Mutating a nanobody against a bacterial adenylyltransferase

The target is a probable nicotinate-nucleotide adenylyltransferase from Pseudomonadota, and the binder is a nanobody. Every structure and binding outcome here is a computed prediction, untested by experiment.

Target sequence: MTGSFDLPWSDPRLRIPHAEPGNRIGLFGGSFNPPHSGHRLVAEVALKRLGLNQVWWMVTPGNPLKDHANLAPLSERLDEVARYADHPAMRVTALEARFASSYSARTIDRLIRLRPRLTFVWIMGADNLAGFHRWQDWRGIMQRLPVAIVDRPGATLSPLSAPAAHSFAAARVDEACAASLASRAPPAWTFLHTPLDSTSSTALRDRPGRENPRRSATMP

Starting nanobody: QVQLQESGGGSVQAGGSLTLSCAASGYTFSDYISGWFRQAPGKENEGVAAISGDDGTTTYADSVKGRFTISRDNAKDTVYLRMNSLKPEDTAIYYCASASLYGDPDDDNVYWGQGTQVTVSS

Residues are numbered sequentially along each chain, not by an antibody scheme. The site on the target combines an N-terminal stretch bearing Phe5, Trp9 and Arg15, a helix-to-loop segment from Arg98 to Ser101, and a helical face displaying Arg106, Arg110 and Arg113. All mutations are in the binder. Each candidate is made from the best design so far and compared with it.

1. Tell me, does D54E + D55F + S100K compromise binding? Result: Yes, predicted binding is severely compromised, and the mutations are dropped. In the binder's CDR2, Asp54 forms salt bridges with target Arg110 and Arg113, and Asp55 with Arg106 and Arg110. In CDR3, Ser100 hydrogen-bonds through its backbone to target Arg98. The candidate cannot be placed reliably on the target. Removing an acid and adding a base probably suits this arginine-rich surface poorly, but the three effects cannot be separated.

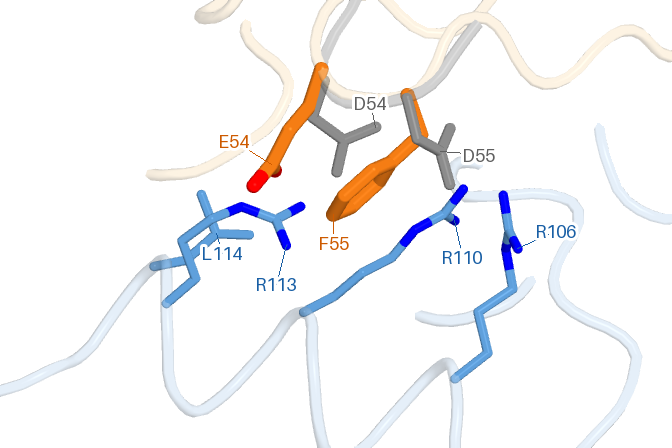
D54E and D55F, overlaid on the earlier pose near target Arg106, Arg110 and Arg113, with old side chains gray, new ones orange and target residues blue. In every panel, a dashed line is a polar contact in that particular model; the text counts only contacts that most of the models share.

2. May I ask whether A99K reduces the binder's hold on the target? Result: Yes, the predicted hold is greatly reduced, and the starting design stays. Ala99 in CDR3 only grazes target Trp9 and Arg98, and with lysine there no credible complex emerges. A long, positive side chain may be hard to accommodate beside Arg98, at least with the binder's present neighbouring residues.

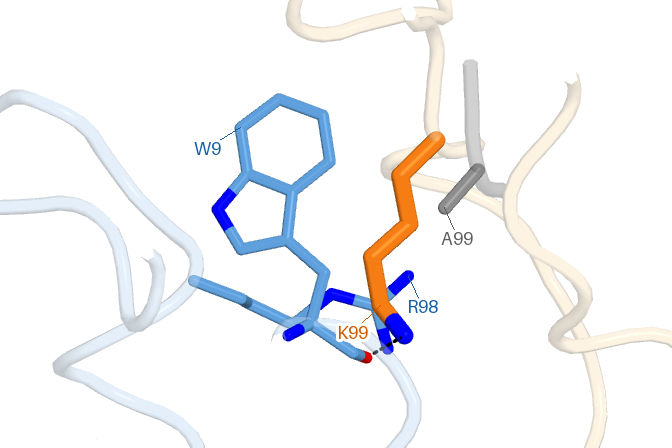
A99K with target Trp9 and Arg98.

3. Is T57S tolerated without loss of affinity? Result: Yes, predicted affinity even improves, and T57S is carried forward. Thr57 in CDR2 rests against target Ala100, whereas serine, a methyl group smaller, only brushes Ala100, Ser101 and Arg110. Binder Ser52 gains a hydrogen bond to the Ala100 backbone, Ile33 reaches target Phe99, and Asp55 settles against Arg106, although Thr59 loses its packing with target Ser4. The smaller residue seems to let its neighbours seat better.

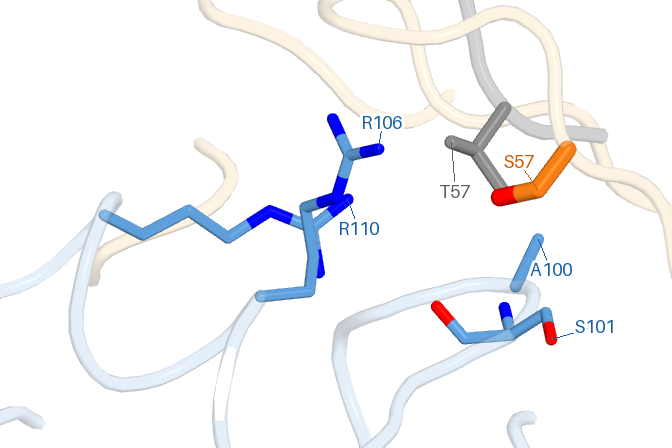
T57S with target Ala100, Ser101, Arg106 and Arg110.

4. Tell me whether P105Q compromises binding. Result: No, predicted binding is about the same, and the mutation is not kept. Pro105 in CDR3 has no consistent partner, and glutamine merely skims target Arg15. Elsewhere, binder Asp54 pairs with Arg113, Ser57 hydrogen-bonds to Arg110, and Gly103 makes a backbone hydrogen bond with target Ile16. Why these bring no net gain is unclear.

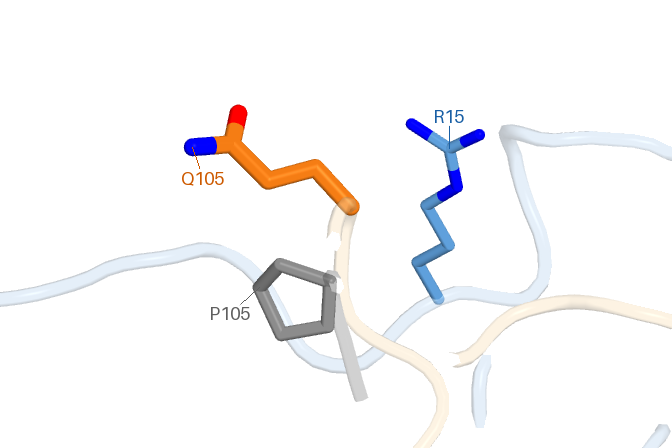
P105Q near target Arg15, with the old binder overlaid on the new pose.

5. Does S34Y + Y102I + D108N loosen the hold on the target? Result: No, the predicted hold is essentially unaffected, and the best design so far stands. Position 34 in CDR1 stays at the fringe of target Trp9. In CDR3, Tyr102 hydrogen-bonds to target Arg113 and lies against Leu114, while isoleucine only grazes Arg15 and Ile16. Asn108 gives up the aspartate's salt bridges with Arg15 and Arg98, but still leans on Arg15 and hydrogen-bonds to the target's Ser10 backbone. The lost contacts may be dispensable, or the changes may offset one another.

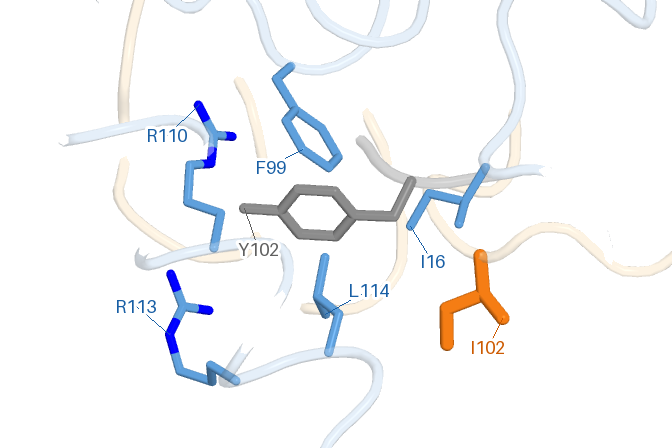
Y102I with target Ile16, Arg113 and Leu114.

6. Is I33V + G103P + P105E tolerated without loss of affinity? Result: Yes, predicted affinity is roughly unchanged, and the set is not adopted. In CDR1, valine keeps the isoleucine's contact with target Trp9 and Arg98 but no longer reaches Phe99 or Ala100. Pro103 fits against target Leu14 and Arg98 and makes a backbone hydrogen bond with Ile16, while Glu105 meets His18. Salt bridges from binder Asp55 to Arg110 and from Asp108 to Arg98 disappear, so gains and losses plausibly cancel.

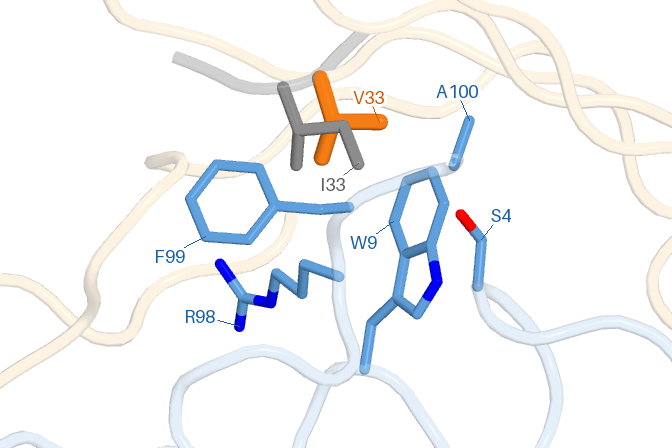
I33V with target Trp9, Arg98, Phe99 and Ala100.

7. Tell me, does S52G + S98D + V110L compromise binding? Result: Yes, predicted binding falls sharply, with no dependable pose, and the set is discarded. Glycine removes the Ser52 hydroxyl, the likely source of the hydrogen bond to the target's Ala100 backbone. In CDR3, Asp98 replaces a serine at the edge of target Trp9, and Leu110 enlarges a valine nestled against Trp9 and Ser10. A lost hydrogen bond, or charge and bulk beside the indole ring, could each be responsible.

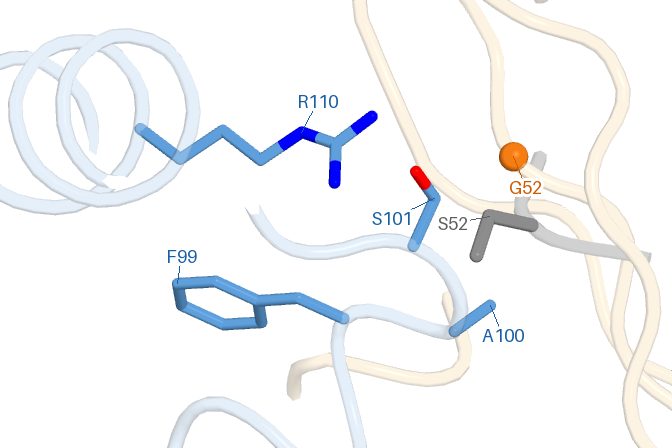
S52G with target Phe99, Ala100, Ser101 and Arg110.

8. May I ask whether D55S weakens the binder's hold? Result: Yes, the predicted hold is far weaker, and Asp55 stays. The aspartate lies against target Arg106 and forms salt bridges with it and Arg110. Serine is shorter and uncharged, and the model finds no convincing way to dock this candidate. Because the mutation stands alone, it is good evidence that the carboxylate matters, and the loss of Asp55 could be enough to explain candidate 1.

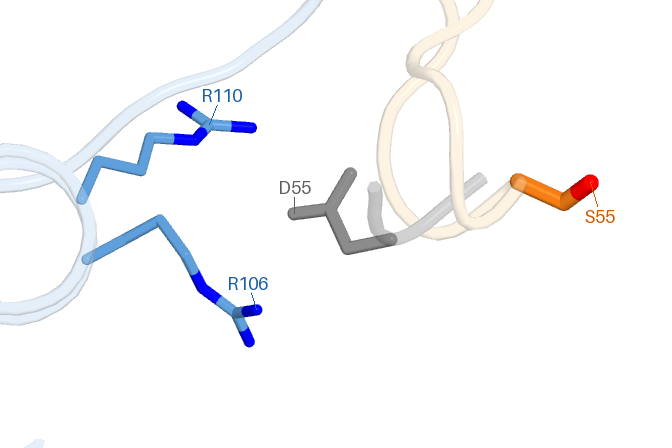
D55S, overlaid on the earlier pose, with target Arg106 and Arg110.

9. Is S52M + T58M tolerated without loss of affinity? Result: No, much of the predicted affinity is lost, and neither mutation is kept. Both sit in CDR2, where Ser52 hydrogen-bonds to the target's Ala100 backbone and Thr58 lightly touches Ala100 and Ser101. With two methionines, the binder's placement becomes uncertain. Candidates that shrink and enlarge Ser52 have now both fared badly, suggesting a need for its small hydroxyl side chain, though neither changes it alone.

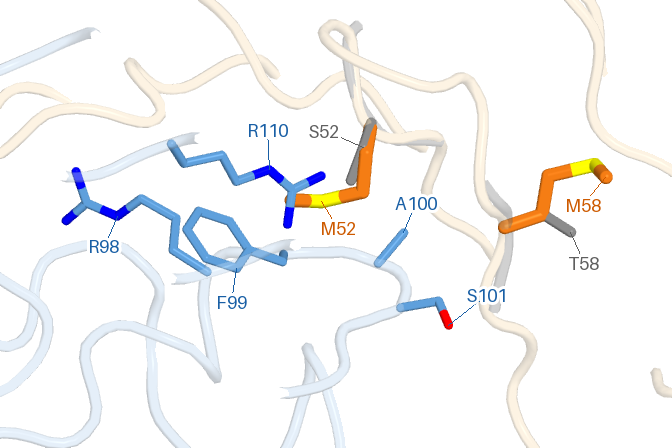
S52M and T58M, overlaid on the earlier pose, with target Ala100, Ser101 and Arg110.

10. Tell me whether D55N + S57K + S100F compromises binding. Result: Yes, predicted binding is badly compromised, no trustworthy pose remains, and the set is dropped. Asparagine keeps the shape of Asp55 but not the charge that pairs with target Arg106 and Arg110. Lys57 adds a positive charge near Arg110, and Phe100 adds bulk where the binder's backbone bonds to Arg98. Losing Asp55 may suffice, so we learn little about the other two.

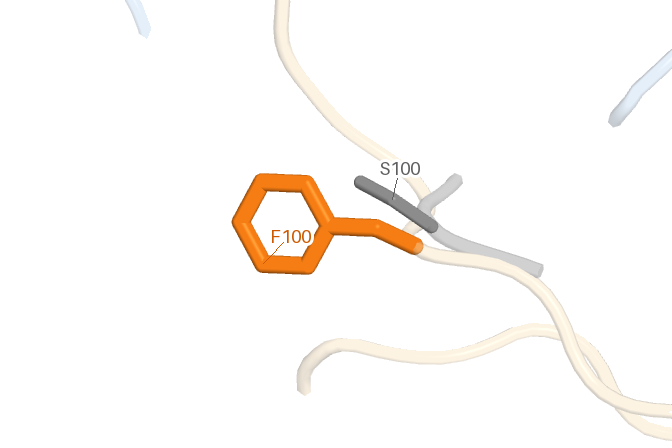
S100F, overlaid on the earlier pose, with no target residue near enough to be drawn.

11. Does S34T + A99K + D107N reduce the hold on the target? Result: No, the predicted hold becomes firmer, and all three are carried forward. Lys99 now lies along target Trp9 and hydrogen-bonds to its backbone, despite the like charge of Arg98 nearby. Thr34 grazes Trp9 as serine did, and position 107 in CDR3 has no stable contact before or after. Binder Asp54 gains a salt bridge with Arg113, while Asp108 loses its packing against Arg15. Recall that A99K alone was very damaging in candidate 2. Its effect apparently depends on S34T, D107N or the earlier T57S, but the contacts do not tell us which.

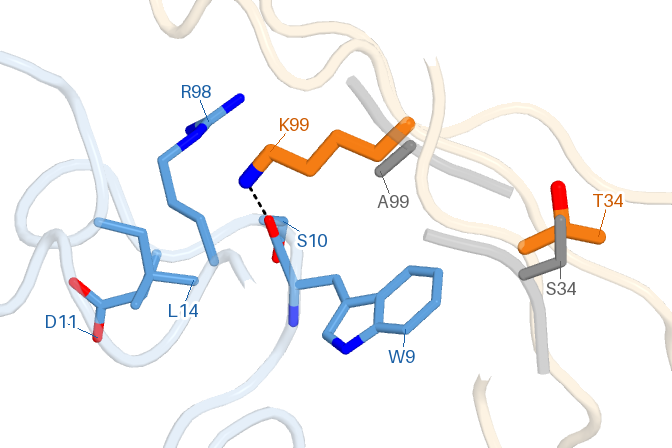
A99K and S34T with target Trp9, Ser10 and Arg98.

12. Is I33S + G35L tolerated without loss of affinity? Result: No, predicted affinity drops steeply, and the pair is discarded. In CDR1, Ile33 covers target Trp9, Phe99 and Ala100, and Gly35 sits just at the edge of Trp9. The candidate has no well-defined binding position. Serine strips hydrophobic surface from an aromatic patch, and leucine may crowd a spot that had no side chain; either could account for the loss.

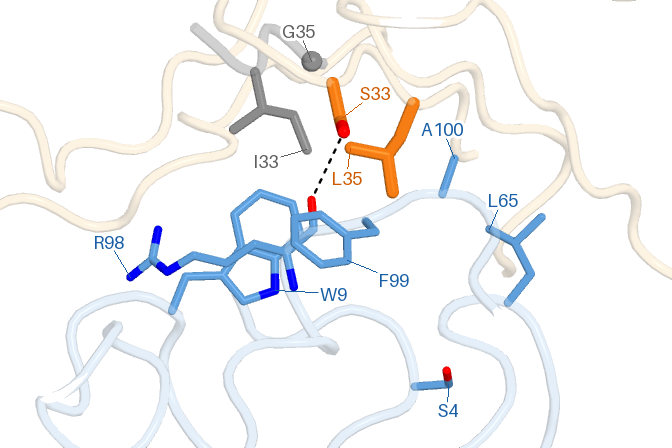
I33S and G35L with target Trp9, Phe99 and Ala100.

13. Tell me, does I33V + P105E compromise binding? Result: It doesn't; predicted binding strengthens, and both are carried forward. Val33 keeps only the contact with target Trp9, and Glu105 just brushes Arg15, which the proline had come to rest against. Binder Lys99 trades its hydrogen bond to Trp9 for packing against Arg98, Asn107 makes a backbone hydrogen bond to Arg98, and Asp108 returns to lie against Arg15. Binder Asp104 loses a salt bridge with target Arg115. The benefit may come from CDR3 resettling around Arg98. The same pair brought no gain in candidate 6, but there it came with G103P and a different parent.

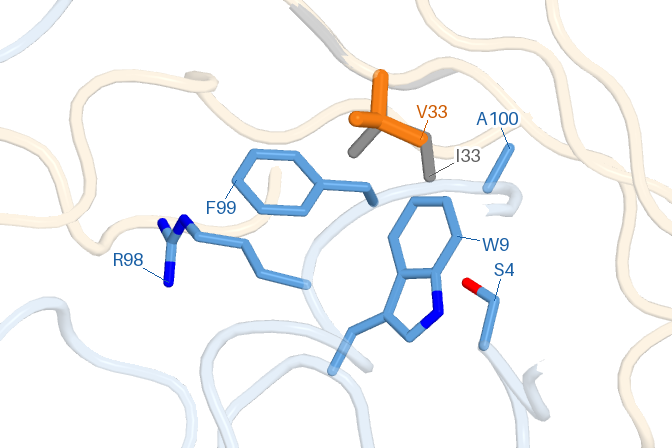
I33V with target Trp9, Arg98, Phe99 and Ala100.

14. May I ask whether V33Y + N107D reduces the binder's hold? Result: Yes, the predicted hold is much reduced, and the pair is not kept. Tyr33 touches more than valine does, reaching target Arg98 and Phe99 as well as Trp9, but Asp107 loses the backbone hydrogen bond to Arg98. Binder Lys99 regains its bond to Trp9 and Glu105 leans on Arg15, yet the hydrogen bonds from Ser52 to target Ala100 and from Gly103 to Ile16 are gone. The large ring may wedge the loops out of place. Alternatively, Asp107 may pair badly with Lys99, as both are also present in candidate 2.

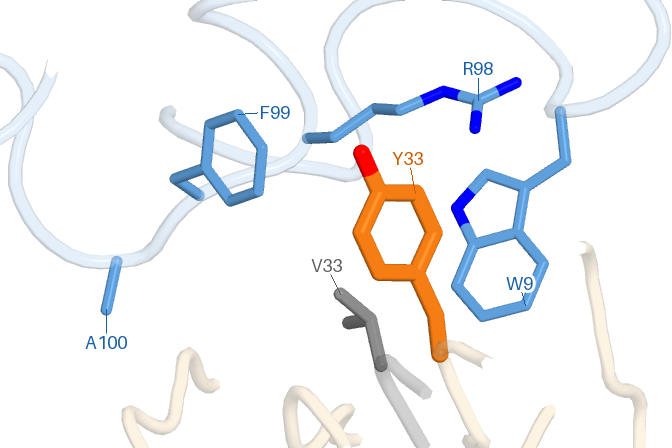
V33Y with target Trp9, Arg98, Phe99 and Ala100.

The best design overall is candidate 13, which carries I33V + S34T + T57S + A99K + P105E + D107N. Its interface is modelled with confidence, and it is predicted to bind far better than the starting design.

Final nanobody: QVQLQESGGGSVQAGGSLTLSCAASGYTFSDYVTGWFRQAPGKENEGVAAISGDDGSTTYADSVKGRFTISRDNAKDTVYLRMNSLKPEDTAIYYCASKSLYGDEDNDNVYWGQGTQVTVSS

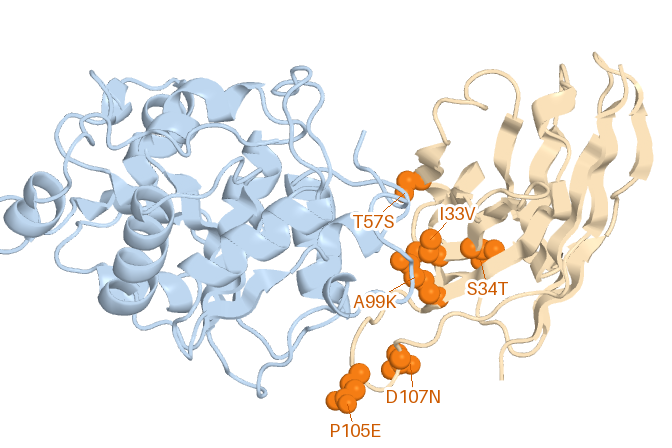
The whole final complex, with the target pale blue, the binder pale orange and side chains that differ from the start as orange spheres.

So what does this target want? The predictions favor acids facing its Arg106, Arg110 and Arg113, supplied by binder Asp54 and, most clearly, Asp55. Beside them, they favor small hydroxyl side chains at 52 and 57, which hydrogen-bond to Arg110 and, from Ser52, to the Ala100 backbone.

Around target Phe5 and Trp9, the favored surface is hydrophobic: valine or isoleucine at binder position 33, with Phe37, Ala50, Ala97 and Val110. CDR3 completes the modelled interface through backbone hydrogen bonds from Ser100 and Asn107 to target Arg98 and from Gly103 to Ile16, with Leu101 against Phe99. Its positions 102, 105 and 108 appear more forgiving, and Lys99 is favored only alongside Thr34, Ser57 and Asn107.

Above all, the predictions argue against removing the charge at 55. Less certainly, since these mutations come in groups, they argue against replacing Ser52, putting serine or tyrosine at 33, and adding bulk at 35 or 110 beside target Trp9.